The binder covered a stretch of a bacterial nucleotide kinase made largely of loops, where methionine, phenylalanine and valine side chains lay beside a helical segment bearing tryptophan and aspartate. The kinase came from the Terrabacteria group, and the binder was a 64-residue miniprotein with four helices.

Target sequence: MKNLIIVGGTMGVGKTATCRELQKILPRNVFLDGDWCWDMHPFVVTDETIAMVEGNITHLLNSFLACSEFENIIFCWVLHEQKILDNLIAKLNLDNYTTYSFSLVSNKQALSERLNRDISAGKRERDIIERSTARIPLYDELDTVKIDVSTISPADAAQRITEHMADVQANLANKK

Starting binder sequence: MTEEEFKRYFIERFSYLGFMARLIAEALIYIGDDEEKARKLLRYLGLDYLAEEIMEIYEEYISR

All structures and binding effects here were predicted by a model, and experiments might show something different. A script chose the mutations, always in the binder, and each design was built on and compared with the best one so far, the current lead.

## Design 1: Glu26, Leu45 and Leu50

The first design changed glutamate 26 to glutamine, leucine 45 to arginine and leucine 50 to methionine. On the target, Glu26 had grazed His41, Leu45 had rested against Met11 and Phe43, and Leu50 had met Leu115. The design ranked worse than the start and gave no reliable pose. Placing a charge against two nonpolar side chains was one plausible cause.

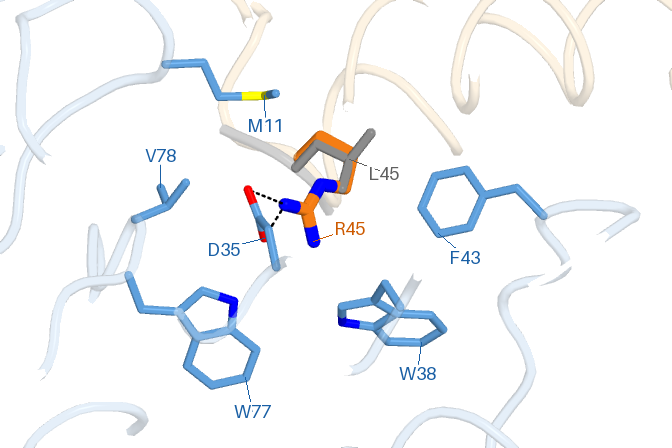
Leucine 45 to arginine, with the old side chain gray, the new one orange and target residues, including Met11, Trp38 and Phe43, blue. Only one of the repeated predictions is pictured each time, with dashes for its possible hydrogen bonds; the text goes by what most predictions agree on, which may be fewer bonds.

## Design 2: Phe19 and Glu53

Phenylalanine 19 to methionine came with glutamate 53 to aspartate. In helix 2, Phe19 had touched the target's Asp35 and Asp39. In helix 4, Glu53 had lain against the target's Arg124 and Ile128, near the like charge of Asp118.

The modelled interface improved, making this the current lead. Met19 kept both aspartate contacts and added the target's Trp36, while Asp53 formed a salt bridge with its Arg131. Either methionine's flexible fit or better charge pairing could have been responsible.

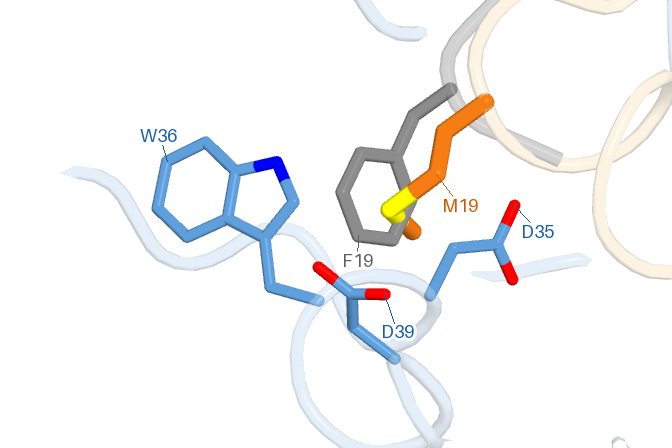
Phenylalanine 19 to methionine beside the target's Asp35, Trp36 and Asp39.

## Design 3: Met20 and Tyr44

Next came methionine 20 to isoleucine and tyrosine 44 to serine. Met20 had contacted the target's Met11, Asp35 and Phe43, while Tyr44, in helix 3, had covered its Trp38, Val45 and Ile50. The pair was predicted to be very harmful, and the binder could not be placed with confidence. Serine was probably too small to replace the ring, and isoleucine's branch may have fitted poorly.

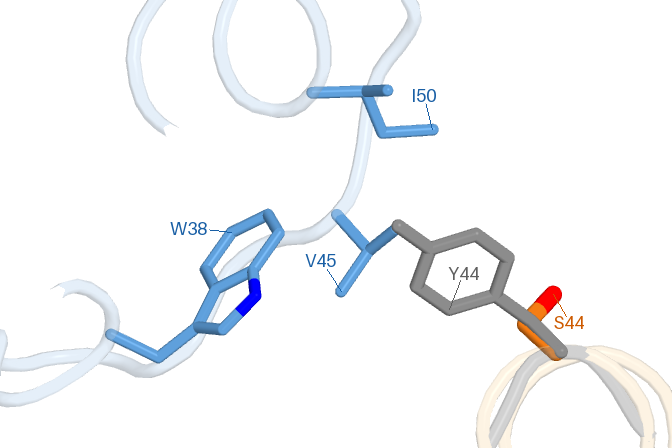
Tyrosine 44 to serine, overlaid on the earlier pose, with the target's Trp38, Val45 and Ile50.

## Design 4: Met20 and Leu45

Methionine 20 to leucine and leucine 45 to valine altered two residues that had both touched the target's Met11 and Phe43. This design ranked far worse, with no dependable pose. Both replacements were hydrophobic, suggesting that reach and shape mattered here too.

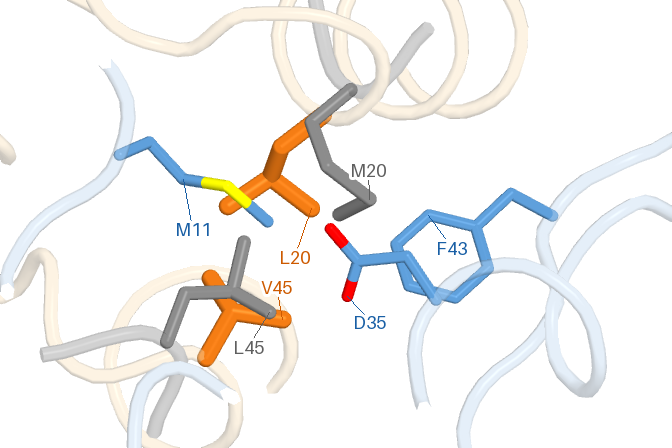
Methionine 20 to leucine and leucine 45 to valine near the target's Met11, Asp35 and Phe43.

## Design 5: Tyr9, Leu23 and Leu41

The mutations were tyrosine 9 to threonine, leucine 23 to alanine and leucine 41 to serine. On the target, Tyr9 had brushed Ile119, Leu23 had sat against Trp38, Asp39 and Phe43, and Leu41 had met Val45. Together the changes were predicted to destabilize the complex, whose geometry became uncertain. All three side chains shrank, so lost packing was a likely reason.

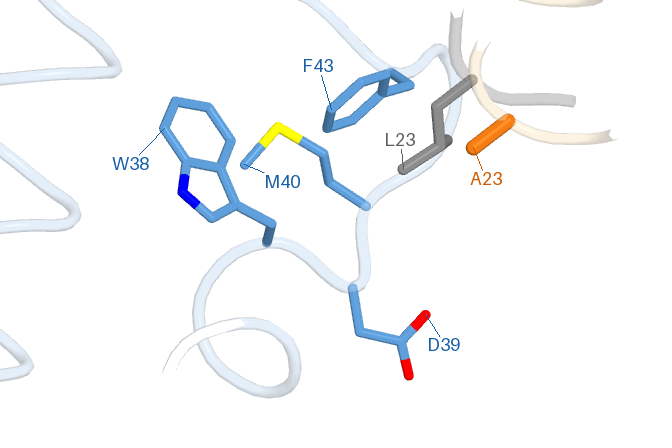
Leucine 23 to alanine among the target's Trp38, Asp39, Met40 and Phe43.

## Design 6: Leu45

Leucine 45 to phenylalanine was tested alone, at the contact with the target's Met11 and Phe43. It ranked worse and yielded no trustworthy pose. The rigid ring may have been too bulky for a space that accommodated leucine.

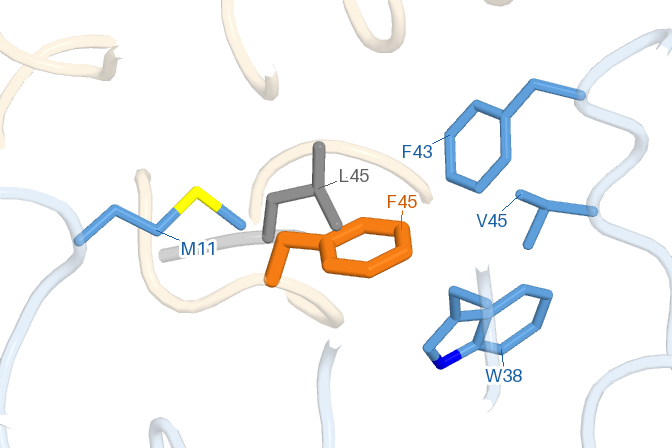
Leucine 45 to phenylalanine with the target's Met11, Trp38, Phe43 and Val45.

## Design 7: Arg13, Tyr16 and Glu56

This design combined arginine 13 to leucine, tyrosine 16 to methionine and glutamate 56 to tryptophan. Arg13 had hydrogen-bonded to the target's Asn116 and touched its Ile119, Tyr16 had met its Gly12, Arg114 and Leu115, and Glu56 had paired with its Lys123. The modelled interface deteriorated sharply, leaving no clear pose. Losing the hydrogen bond and salt bridge may have contributed.

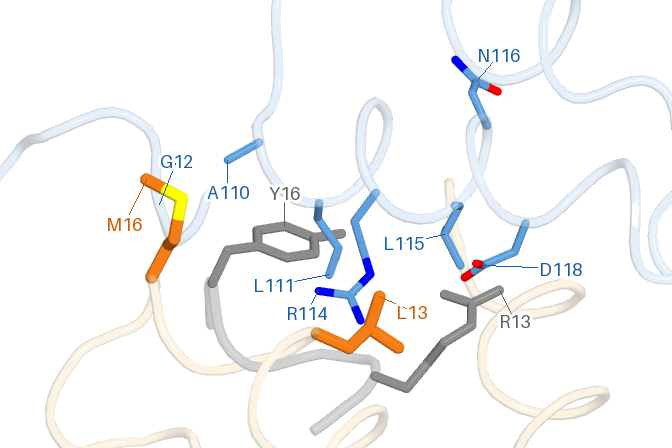
Tyrosine 16 to methionine and arginine 13 to leucine near the target's Gly12, Arg114, Leu115 and Asn116.

## Design 8: Leu23 and Tyr49

Leucine 23 to tryptophan was paired with tyrosine 49 to histidine. Leu23 had faced the target's Trp38, Asp39 and Phe43. From a binder loop, Tyr49 had reached the target's Thr10, Leu111 and Ile136 and hydrogen-bonded to its Met11 backbone. The pair was predicted to be harmful, and no convincing pose emerged. Tryptophan may have crowded its site, or histidine covered too little nonpolar surface.

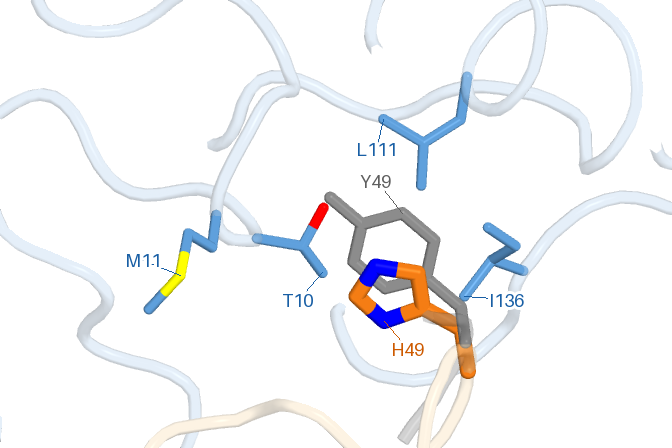
Tyrosine 49 to histidine beside the target's Thr10, Met11, Leu111 and Ile136.

## Design 9: Leu23, Tyr44 and Tyr49

Here the mutations were leucine 23 to lysine, tyrosine 44 to lysine and tyrosine 49 to glutamate. Leu23 and Tyr44 had shared the target's Trp38, and Tyr49 had lain against its Leu111 and Ile136. The design ranked far worse and lacked a reliable pose. Burying charges against largely nonpolar surfaces was probably costly.

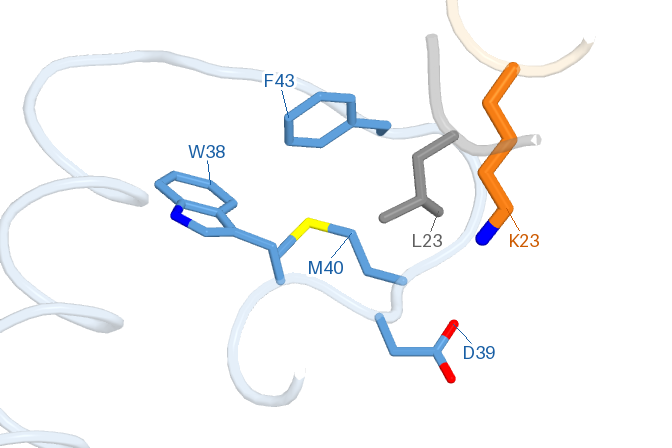
Leucine 23 to lysine, overlaid on the earlier pose, with the target's Trp38, Asp39 and Phe43.

## Design 10: Arg22, Leu45 and Asp53

Arginine 22 to glutamine accompanied leucine 45 to arginine and aspartate 53 to leucine. Arg22 and Asp53 had formed salt bridges with the target's Asp39 and Arg131, respectively, and Leu45 had touched its Met11 and Phe43. The set was predicted to destabilize the complex greatly, with the binder's placement unresolved. The lost charge pairs and an arginine in a greasy site could each have played a part.

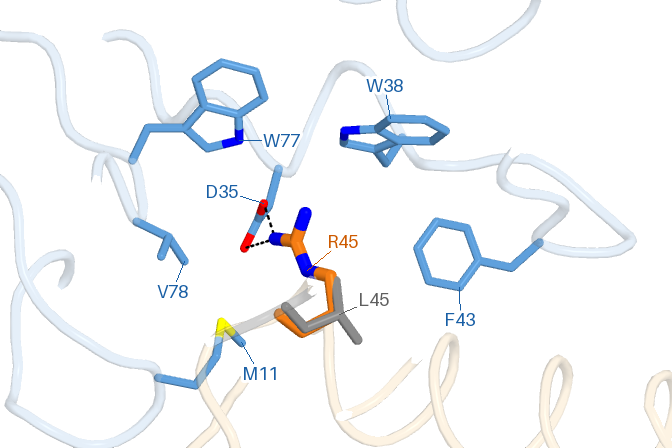
Leucine 45 to arginine amid the target's Met11, Phe43, Trp77 and Val78.

## Design 11: Met19, Leu45 and Tyr49

This design changed methionine 19 to arginine, leucine 45 to valine and tyrosine 49 to glutamine. Met19 had lain along the target's Asp35, Trp36 and Asp39, while Leu45 and Tyr49 had both engaged its Met11. The modelled interface deteriorated severely, and new contacts could not be read with confidence. Any attraction between arginine and the aspartates may have been outweighed by lost packing.

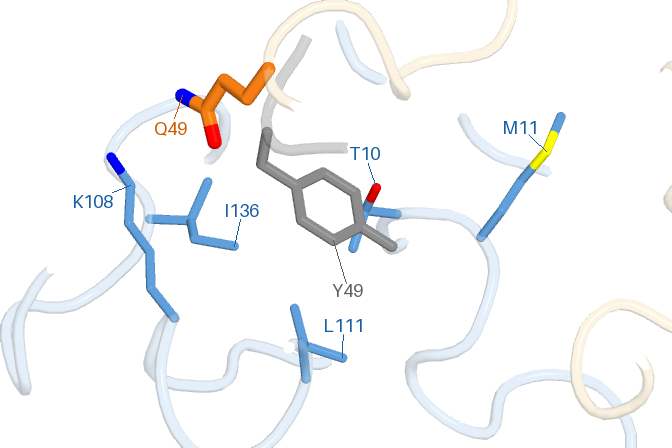
Tyrosine 49 to glutamine, overlaid on the earlier pose, with the target's Thr10, Met11, Leu111 and Ile136.

## Design 12: Tyr16, Glu26 and Ala27

Tyrosine 16 to serine came with glutamate 26 to aspartate and alanine 27 to glycine. On the target, Tyr16 had touched Gly12, Arg114 and Leu115, Glu26 had hydrogen-bonded to His41, and Ala27 had rested on Phe43.

The design ranked far better and became the current lead. Ser16 hydrogen-bonded to the target's Arg114 backbone and still touched its Leu115. Asp26 kept the His41 bond, met the target's Pro42 and bonded to its Phe43 backbone, while Gly27 only skimmed Phe43. Smaller side chains may have let the helices settle more comfortably against the target's loops.

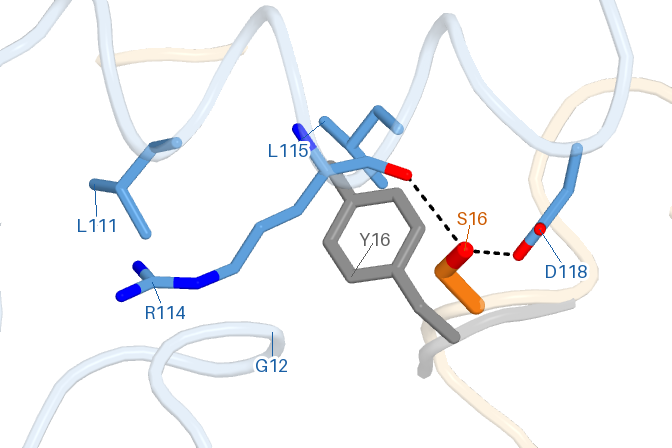
Tyrosine 16 to serine near the target's Gly12, Arg114 and Leu115.

## Design 13: Glu12

Glutamate 12 to methionine altered a helix 1 residue that had scarcely reached the target's Ile119. It was predicted to be harmless, ranking about the same, and was not kept. Met12 made the same glancing contact, so the position was probably too peripheral to matter much.

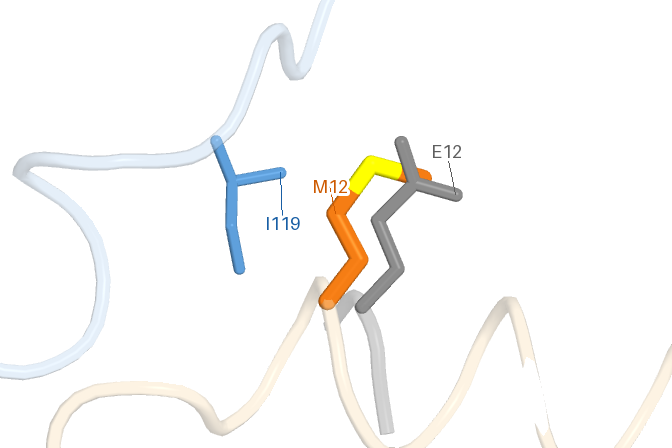
Glutamate 12 to methionine beside the target's Ile119.

## Design 14: Ser16, Leu17 and Tyr44

Serine 16 to asparagine joined leucine 17 to lysine and tyrosine 44 to methionine. Ser16 had bonded to the target's Arg114 backbone, Leu17 had spanned its Met11 and Leu115, and Tyr44 had covered its Trp38, Val45 and Ile50. The combination was predicted to be highly harmful and produced no credible pose. A charge between nonpolar residues and the loss of a ring were both plausible causes.

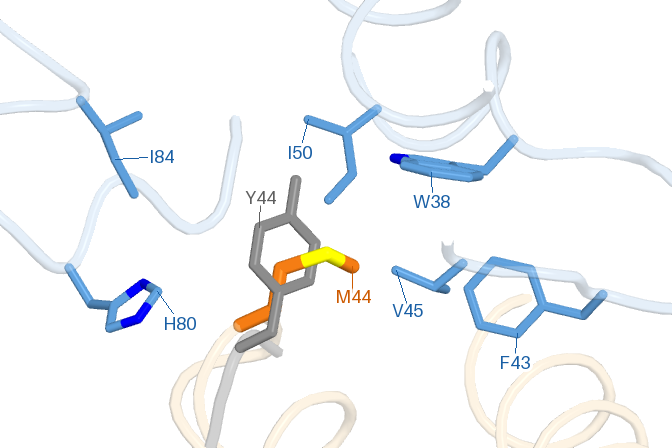
Tyrosine 44 to methionine with the target's Trp38, Val45, Ile50 and His80.

## Design 15: Met19

Methionine 19 to tyrosine changed the side chain facing the target's Asp35, Trp36 and Asp39. The design ranked worse. Tyr19 kept those partners and even added a hydrogen bond to Asp39, but the binder's Arg13 and Asp26 lost contact with the target's Ile119 and Pro42, respectively. A stiff ring may have nudged the binder out of position, consistent with the earlier gain when phenylalanine was among the residues replaced.

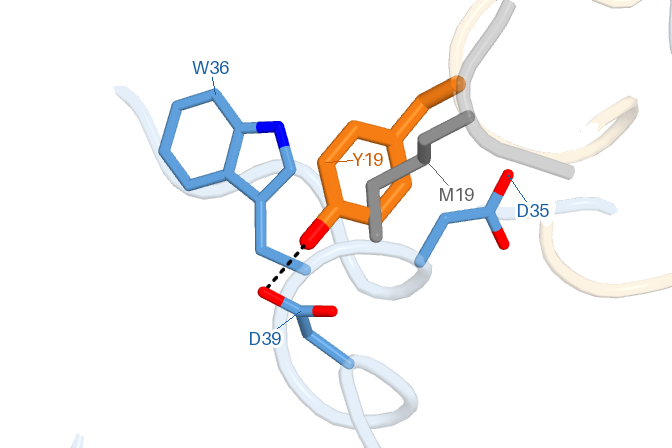
Methionine 19 to tyrosine against the target's Asp35, Trp36 and Asp39.

## Design 16: Tyr44

Tyrosine 44 to histidine swapped the ring that had covered the target's Trp38, Val45 and Ile50, at a residue with a backbone hydrogen bond to its His80. The modelled interface deteriorated. His44 retained Val45 and Ile50 but lost Trp38 and the hydrogen bond, suggesting that the smaller, more polar ring could not span the patch.

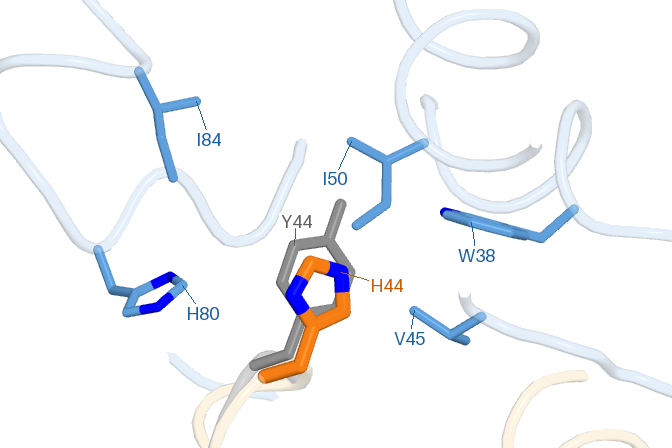
Tyrosine 44 to histidine near the target's Trp38, Val45, Ile50 and His80.

## Design 17: Leu17

Leucine 17 to phenylalanine changed a helix 1 contact with the target's Met11 and Leu115. It was predicted to be helpful, and this design became the current lead. Phe17 kept both partners and added the target's Gly12, while the binder's Ile24 now reached Met11. Broader nonpolar packing apparently outweighed two losses: Ser16's contact with Leu115 and Tyr49's hydrogen bond to the Met11 backbone.

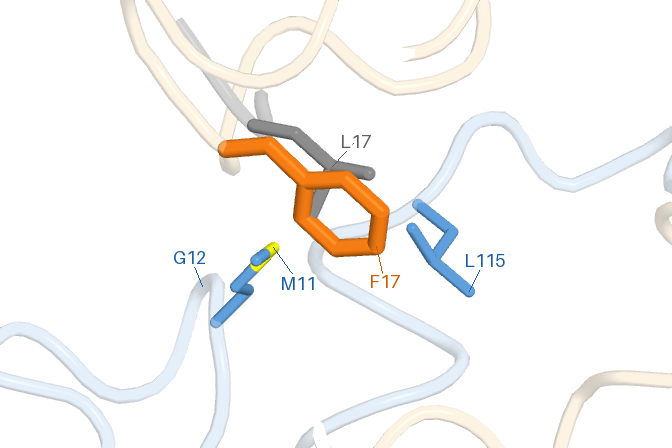
Leucine 17 to phenylalanine with the target's Met11, Gly12 and Leu115.

## Design 18: Gly27

Glycine 27 to alanine restored the starting residue where glycine had only grazed the target's Phe43. The reversal ranked worse and was not kept. Ala27 pressed against Phe43 again, and Asp26 gained contact with the target's His41, so the contacts alone did not explain the result. Perhaps even a methyl group hindered the seating of helix 2.

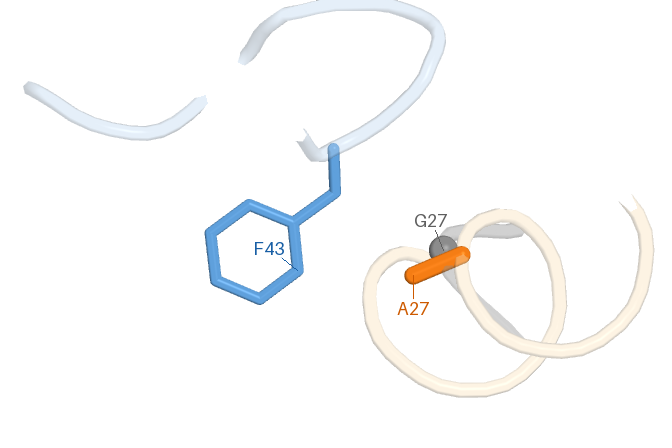
Glycine 27 to alanine beside the target's Phe43.

## What the predictions favored

Design 17 was the best overall, ranking far better than the start with a confidently predicted interface. It carried tyrosine 16 to serine, leucine 17 to phenylalanine, phenylalanine 19 to methionine, glutamate 26 to aspartate, alanine 27 to glycine and glutamate 53 to aspartate.

Final binder sequence: MTEEEFKRYFIERFSSFGMMARLIADGLIYIGDDEEKARKLLRYLGLDYLAEDIMEIYEEYISR

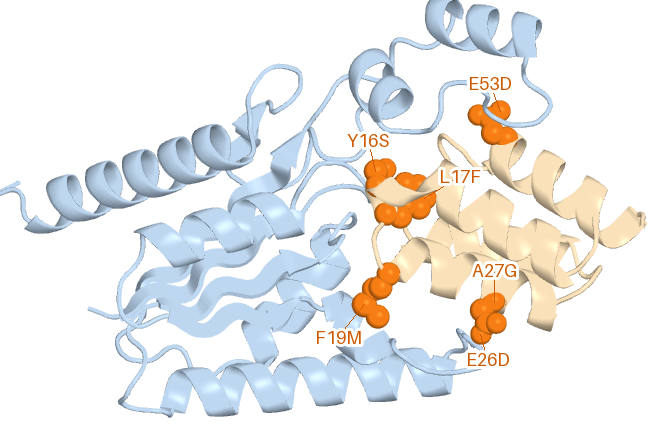
The final complex, with the target pale blue, the binder pale orange and side chains that differ from the start as orange spheres.

The predictions favored closely fitted nonpolar side chains around the target's Met11, Trp38 and Phe43, supplied by the binder's Phe17, Met20, Leu23, Tyr44 and Leu45, with Tyr49 covering the target's Leu111 and Ile136. Single mutations gave the firmest evidence: phenylalanine over leucine at binder position 17, methionine over tyrosine at 19, glycine over alanine at 27, tyrosine over histidine at 44 and leucine over phenylalanine at 45.

Around that core, the binder's Arg22 paired with the target's Asp39, and Asp26 hydrogen-bonded to its His41. The short polar residues Ser16, Asp26 and Asp53 arrived in favorable combinations, though none was tested alone. The predictions disfavored combinations that put charges into the nonpolar core or trimmed its main side chains, and extra bulk had to suit its site: a new ring was favored at 17, but not at 19 or 45.